The target is a DUF6881 domain-containing protein from Xanthomonadaceae.

Target sequence: MKYVKVKWIHDFLDEPIELYSELDDQLWEKRKIEIYADGRRDFASKAQSSGSAKLSICQLPPSAEISLDPQFIVLPLSAKSFEELWSAAVGRVAK

Starting binder sequence: SEELERALERVREEWGESPGRAMSASVAAFREELAEAGEIVVDSDDEYREDVRRRFSALFQLVRGAPLPDELLDALVADPELRRHYRVRNQ

The two are predicted to dock like this:
């Protein structure tokens, strides 16, 4: 699995400001976490989702292609960091 | 161009105001980059189209989970303000 964090620079209230993806070796999204400016978090996987979050129906672009657009900043992301965020997001909904 | 403006309006209608505005910002930022950077050399019209696709796809692939709409890609490729910054080798 590969893990990608993308910061999306914008002023919209109804769009995420950070996008976290778990990807297979072919860049298909397996899990997604979306974080909004007000702290709201949404997530998506094949098994479960919250809010309007959906898994991508296409492969994500390589990090170099993402970085061509200055609205996006690609940042390093560890599997451990992704799992911590995922568990927190899913655990909140399970209550 | 009028074709590009129409395509951007369709993005707003089908995908929401936010993606439409974000795409307009992406186009404007690229035009500013090109004003500073000079020409991009490509080997063919197919490579030009693919370069444009790479540069503008990230928004839809990241935030809507979908490829860049074909109508928008066609309008971007046809836009003279973008096209004039590319030179196809041996043309």
């Amino acid at each position: 699995m590969k893990y990608v964090k993308v910061k999306w620079i914008h002023d919209f209230l109804d769009e995420p400001i950070e996008l976290y993806s778990e990807l297979d070796d072919q860049l298909w999204e397996k899990r997604k976490i979306e974080i909004y400016a007000d702290g709201r978090r949404d997530f998506a996987s094949k098994a479960q989702s919250s809010g309007s979050a959906k898994l991508s129906i296409c492969q994500l672009p390589p990090s170099a292609e993402i970085s061509l657009d200055p609205q996006f900043i690609v940042l390093p992301l560890s599997a451990k960091s992704f799992e911590e965020l995922w568990s927190a997001a899913v655990g909140r909904v399970a209550k | 161009s009028e074709e590009l403006e129409r395509a951007l309006e369709r993005v707003r209608e089908e995908w929401g105001e936010s993606p439409g505005r974000a795409m307009s910002a992406s186009v404007a930022a690229f035009r500013e980059e090109l004003a500073e950077a000079g020409e991009i050399v490509v080997d063919s019209d197919d490579e030009y189209r693919e370069d444009v696709r790479r540069r503008f796809s990230a928004l839809f692939q990241l935030v809507r989970g979908a490829p860049l709409p074909d109508e928008l890609l066609d309008a971007l490729v046809a836009d003279p303000e973008l096209r004039r910054h590319y030179r196809v080798r041996n043309q």

Every structure and binding outcome here is a computed prediction, with no experimental measurement behind it.

The first step puts arginine in place of the binder's Glu33 and alanine in place of its Asp51. These sit on the second and third helices, and neither has a lasting contact with the target. When the pair is introduced, predicted binding is essentially unchanged, so the starting design remains the running best. The new side chains stay clear of the target too, and although binder Arg55 picks up contact with target Leu68, it brings no evident benefit.

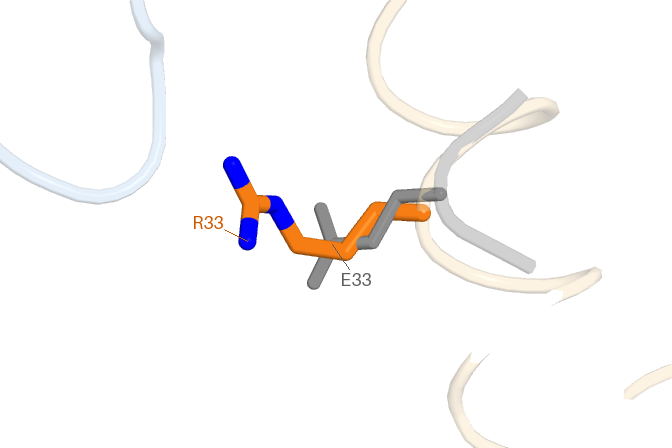
Arginine in place of Glu33, with no target residue near enough to draw; close-ups show old side chains in gray, new ones in orange and target residues in blue. These views use one predicted model apiece and draw its polar contacts as dashes; only those that persist from model to model count as bonds in the text.

Next come arginine in place of Pro19, which grazes target Glu15 from the second helix, and methionine in place of Leu62, which rests against target Val6, Ile66 and Phe72 from the third. The computed verdict is unchanged binding, and neither mutation is kept. Met62 holds the same hydrophobic partners and adds target Leu60, so a flexible nonpolar chain seems acceptable here. Arg19 forms a salt bridge to target Glu15, but binder Arg64 loses its own, which may make this an even trade.

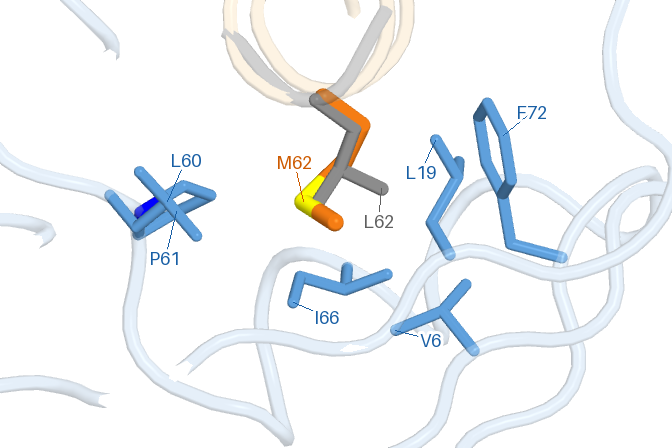
Methionine in place of Leu62, with target Val6, Leu60, Ile66 and Phe72.

Lysine in place of Arg21 and proline in place of Val63 change the residues that lie against target Phe12 and Trp8, respectively. This variant is predicted to perform far worse than the running best and is dropped. No reliable bound arrangement emerges. Proline is the likelier culprit, since it lacks the backbone NH that a helix needs, but the lysine may contribute.

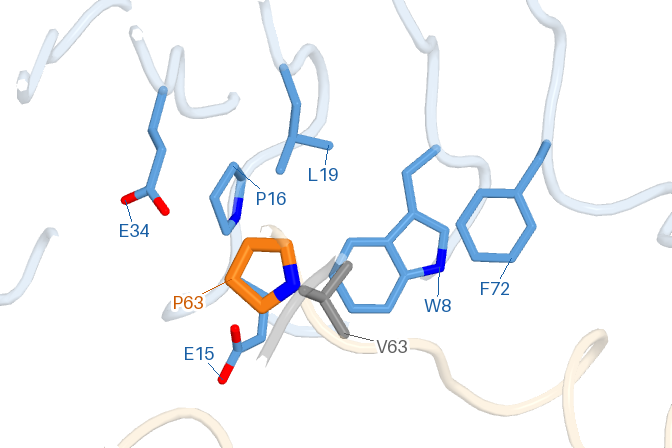
Proline in place of Val63, with target Trp8, Leu19 and Phe72.

The next step pairs leucine in place of Val11, a first-helix residue away from the target, with arginine in place of Leu62, the partner of target Val6, Ile66 and Phe72. The way I read the prediction, this is a large loss for binding, and it goes no further. Again the binder finds no dependable placement. Burying a charge among those nonpolar side chains is probably costly.

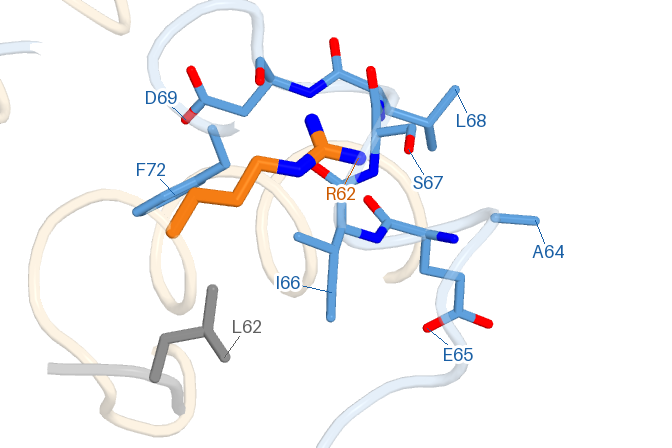
Arginine in place of Leu62, laid onto the earlier design's pose, with target Ile66, Leu68 and Phe72.

On the third helix, Asp45 makes no stable target contact, while Leu59 leans on target Trp8 and Phe72. Swap in alanine at both and the design ends up a stronger predicted binder, becoming the running best. Ala59 gives up Trp8 but still meets Phe72, and Ala45 stays off the interface. Binder Arg21 gains salt bridges to target Asp14 and Glu15, while Arg64 loses its bridge to Glu15. A smaller residue at 59 may let the helix settle more comfortably, though Ala45 could also help by stabilizing it.

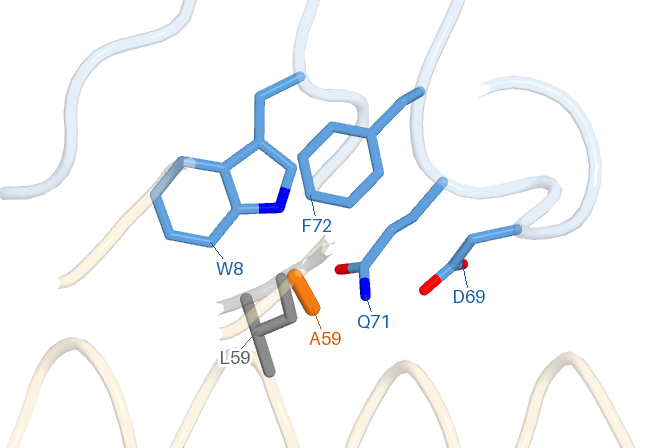
Alanine in place of Leu59, with target Trp8 and Phe72.

Now glutamate goes in place of Ala22 and phenylalanine in place of Val63. Both old residues touch target Trp8, and Ala22 also hydrogen-bonds through its backbone to target Gln71. When these enter the running best, predicted binding is greatly weakened, so they are discarded. Glu22 lands near the like charge of target Glu15. Phe63 reaches target Trp8, Pro16, Leu19 and Phe72, but the binder loop after it loses contact with target Ser56 and Ile57. Charge repulsion and an oversized ring are both plausible causes.

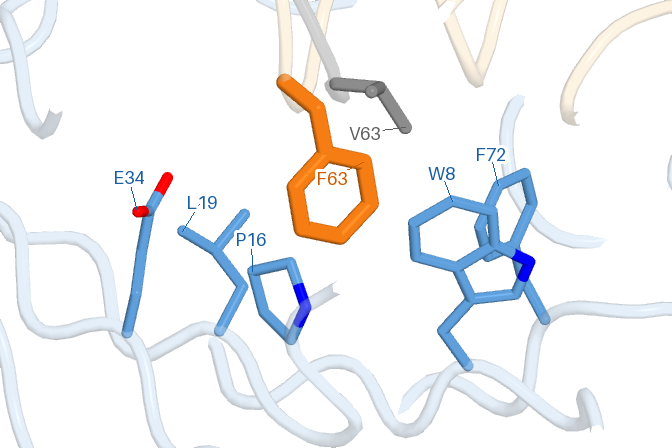
Phenylalanine in place of Val63, with target Trp8, Pro16, Leu19 and Phe72.

Lysine in place of Arg54 and histidine in place of Arg55 alter neighbors on the third helix. Arg54 lies against target Glu65, and Arg55 only brushes target Leu68 and Asp69. The predicted verdict is about the same binding, and the arginines stay. Lys54 retains the Glu65 contact, His55 settles against Leu68, and binder Arg53 gains a salt bridge to Glu65. This edge of the interface appears to accept similar polar side chains.

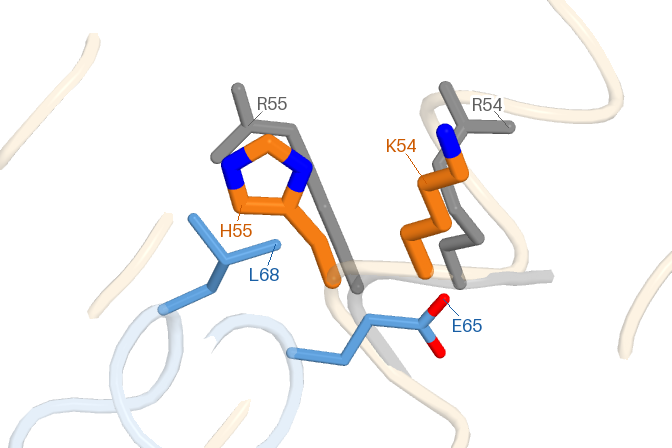
Lysine in place of Arg54 and histidine in place of Arg55, with target Glu65 and Leu68.

Valine in place of Ala59 and leucine in place of Val63 enlarge the residues touching target Phe72 and Trp8, respectively. Against the target, the modelled variant performs far worse than the running best and is set aside. Both positions keep their partners, but binder Arg21 loses its salt bridges to target Asp14 and Glu15. Extra bulk may shift how the helices sit. Size alone is an incomplete explanation, since position 59 began as leucine, and valine's poor fit in helices could matter too.

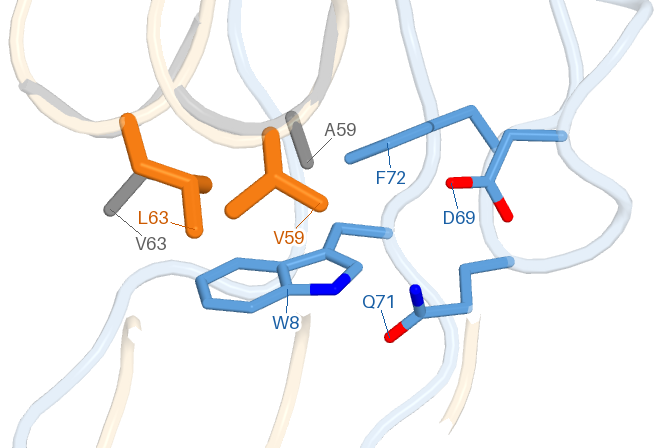
Valine in place of Ala59 and leucine in place of Val63, with target Trp8 and Phe72.

Aspartate then goes in place of Glu33, which skims target Leu68 and Pro70, and phenylalanine in place of Leu62, here touching target Leu60, Ile66 and Phe72. As I see it, the prediction is a heavy loss for binding, and both are left behind. Asp33 hardly reaches the target, while Phe62 contacts target Val6, Ile66 and Phe72. These contacts don't explain the drop, though a rigid ring may fit less well than leucine or methionine.

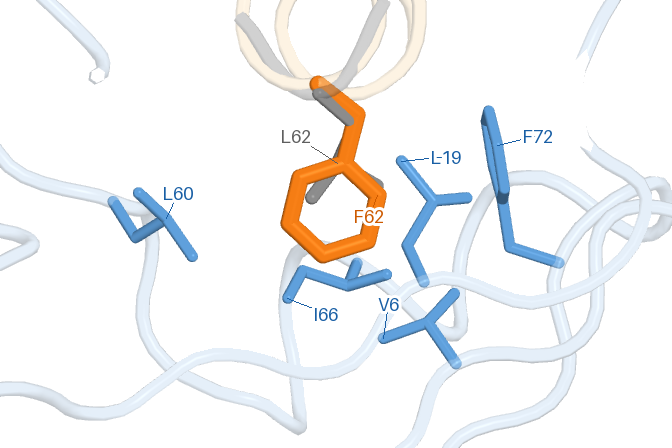
Phenylalanine in place of Leu62, with target Val6, Leu60, Ile66 and Phe72.

Neither Trp15, on the first helix, nor Pro19, on the second, holds a persistent target contact in the running best. Swap in tyrosine in place of Trp15 and phenylalanine in place of Pro19, and the binder is expected to bind more strongly. This becomes the running best. Tyr15 stays off the target, but Phe19 meets target Trp8. Binder Ser18 and Ala22 gain contact with target Phe12, while Arg21 loses its bridge to target Asp14. Aromatic packing is an appealing explanation, although a contribution from Tyr15 cannot be excluded.

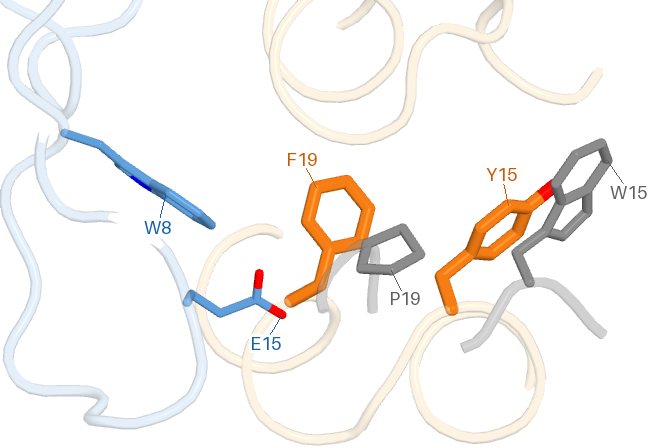
Phenylalanine in place of Pro19 and tyrosine in place of Trp15, with target Trp8 and Glu15.

The following step tries arginine in place of Glu33, which just reaches target Leu68, and glutamate in place of Asp46, a third-helix residue off the interface. When they are introduced, predicted binding is weakened, and the running best stands. Glu46 touches nothing on the target. Arg33 hydrogen-bonds to the backbone of Leu68, while binder Arg55 loses that bond and Ala22 leaves target Phe12. The arginines may be competing for one site.

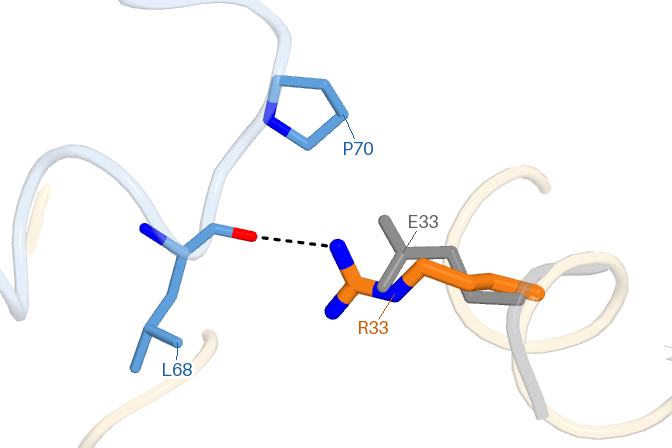
Arginine in place of Glu33, with target Leu68 and Pro70.

Proline in place of Val63 and methionine in place of Arg64 change the end of the third helix. Val63 sits against target Trp8 and Phe72, and Arg64 now has a salt bridge to target Glu15. The computed verdict is sharply reduced binding, and the pair is rejected. No trustworthy complex is predicted. This repeats the earlier Pro63 result with a different companion, strengthening the suspicion that proline distorts the helix, though removing the positive charge may add to the damage.

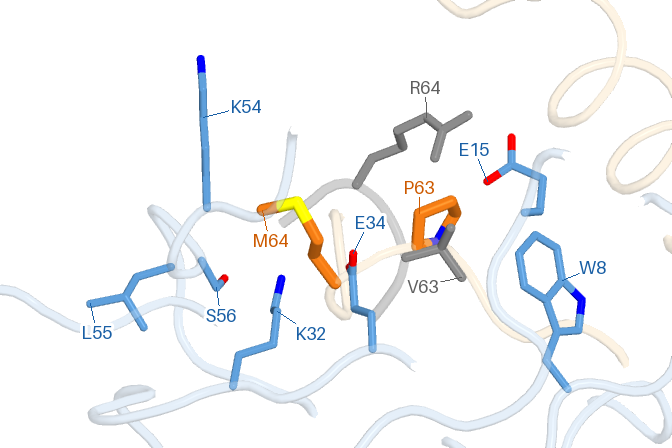
Methionine in place of Arg64 and proline in place of Val63, laid onto the earlier design's pose, with target Trp8, Glu15 and Lys32.

Next, serine goes in place of both Arg55, which lies along target Leu68 and hydrogen-bonds to its backbone, and Ala59, which touches target Phe72. This variant is predicted to do much worse than the running best and is not kept. Ser55 scarcely reaches Leu68, and Ser59 brings a hydroxyl up to the Phe72 ring. Lost reach, a polar group in a nonpolar spot and a less stable helix could each play a part.

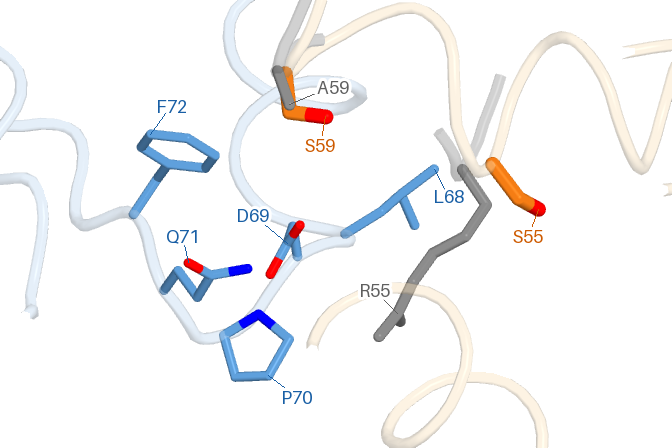
Serine in place of Arg55 and Ala59, with target Leu68, Asp69 and Phe72.

Tryptophan in place of Arg21 and glycine in place of Ala22 change two second-helix residues that both rest on target Phe12. To my eye, the prediction shows a loss for binding, so neither carries forward. Trp21 keeps the Phe12 contact, whereas Gly22 loses it and makes a backbone hydrogen bond to target Gln71. Glycine may cost both packing and helix stability, and tryptophan removes a positive charge near an acidic target loop.

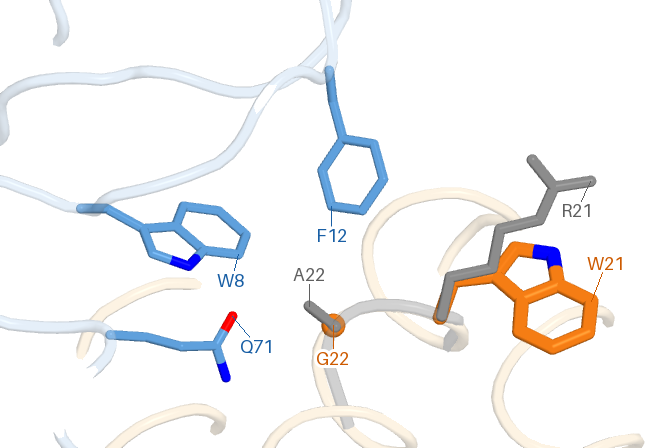
Glycine in place of Ala22 and tryptophan in place of Arg21, with target Trp8, Phe12 and Gln71.

Glycine in place of Ala22, the Phe12 contact, is also tried with arginine in place of Gln61, which lies against target Cys58 and Pro61 from the third helix. Swap these in and the design ends up a far weaker predicted binder, leaving the running best as it is. Arg61 keeps those partners, and Gly22 again trades Phe12 for Gln71. Binder Phe19 also leaves target Trp8, and Ala58 leaves target Ile66. Two setbacks with Gly22 suggest that alanine's methyl matters, though neither isolates it.

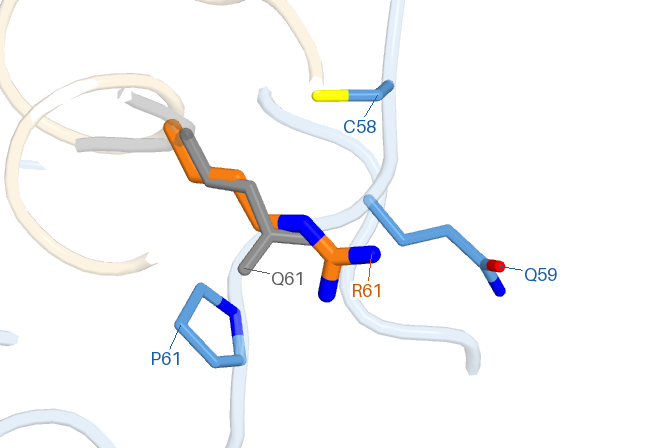
Arginine in place of Gln61, with target Cys58, Gln59 and Pro61.

Another step puts tyrosine in place of Phe19, the partner of target Trp8, and histidine in place of Arg55, the partner of target Leu68. When both are introduced, modelled binding is weakened, and they are dropped. Tyr19 has no stable target contact, while His55 touches Leu68 without the hydrogen bond. Histidine was tolerated earlier, which points toward the tyrosine, but Arg55 lacked that bond then, so either loss could matter.

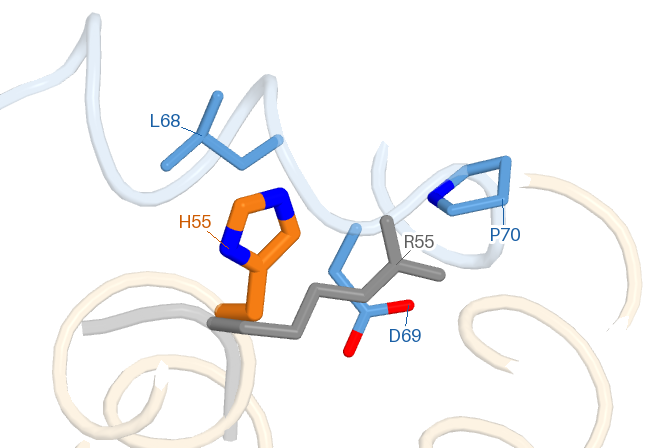
Histidine in place of Arg55, with target Leu68, Asp69 and Pro70.

Tyrosine in place of Leu62 is paired with histidine in place of Gly65. Leu62 contacts target Val6 and Phe72, and Gly65, in the loop after the third helix, makes a backbone-to-backbone hydrogen bond with target Ile57. The predicted verdict is greatly reduced binding, and the running best is unchanged. Tyr62 hydrogen-bonds to target Ser21 and finds other nonpolar partners but loses Phe72. His65 reaches target Lys32 and Ser56 but loses the Ile57 bond. The ring at 62 may again fit poorly, and the loop may need glycine's backbone freedom.

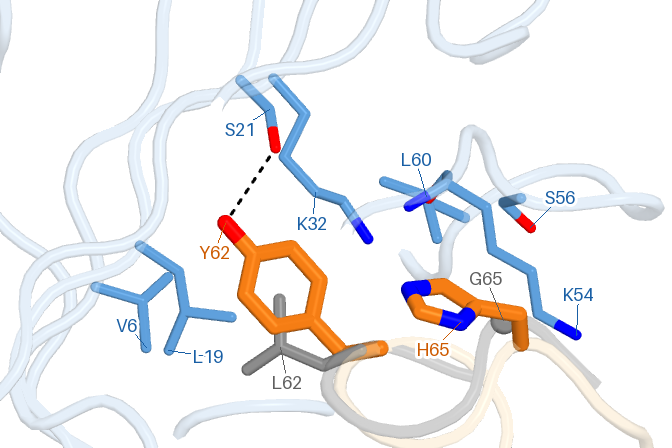
Tyrosine in place of Leu62 and histidine in place of Gly65, with target Val6, Ser21, Lys32 and Ser56.

On the second helix, isoleucine goes in place of Ala22, which touches target Phe12, and valine in place of Ser26, which hydrogen-bonds to target Asp69. The computed variant performs far worse than the running best and is discarded. Ile22 spreads across target Trp8, His10 and Phe12, while Val26 touches target Gln71 and cannot make the Asp69 bond. On the third helix, binder Arg55, Ala58 and Gln61 each lose a contact, suggesting that the branched side chains nudge the whole binder out of position.

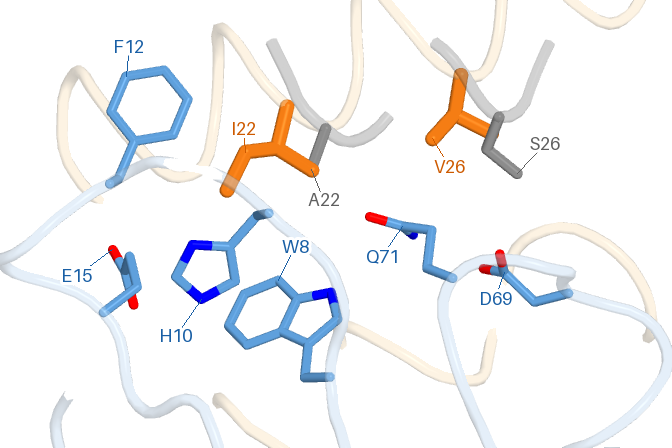
Isoleucine in place of Ala22 and valine in place of Ser26, with target Trp8, His10, Phe12, Asp69 and Gln71.

The best design overall carries tyrosine in place of Trp15, phenylalanine in place of Pro19, and alanine in place of both Asp45 and Leu59. It is predicted to bind far better than the starting design, with a confidently modelled interface.

Final binder sequence: SEELERALERVREEYGESFGRAMSASVAAFREELAEAGEIVVDSADEYREDVRRRFSAAFQLVRGAPLPDELLDALVADPELRRHYRVRNQ

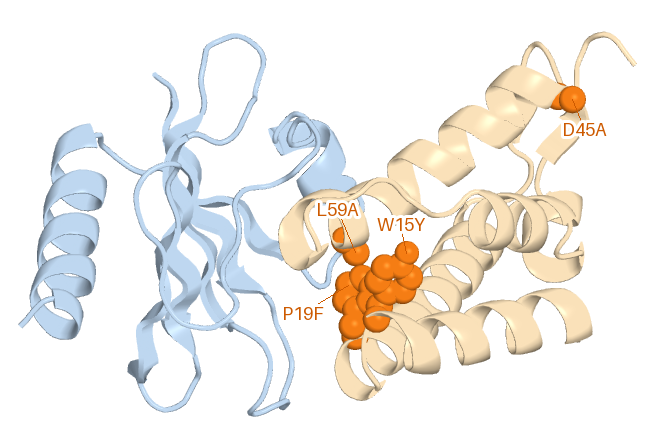
The final complex, with the target in pale blue, the binder in pale orange and side chains that differ from the start as orange spheres.

For this target, the predictions favor closely fitting nonpolar side chains over its Val6, Trp8, Phe12, Ile66 and Phe72. On the binder, that means phenylalanine at 19, alanine at 22 and 59, valine at 63, and leucine or perhaps methionine at 62. Around that center, they favor keeping binder Ser18 and Ser26 for hydrogen bonds to target Asp14 and Asp69, and Arg21, Arg55 and Gln61 against target Phe12, Leu68 and Pro61, respectively. Binder Arg64 supplies a charge partner for target Glu15, and Gly65 a backbone bond to target Ile57.

Because the mutations came in pairs, the warnings are inferences. The predictions disfavor proline or larger residues at 63, rings or positive charge at 62, glycine, acid or bulk at 22, and valine or serine at 59. Extra contacts often accompany weaker predicted binding here, so a side chain that fits its space is a better bet than one that simply touches more of the target.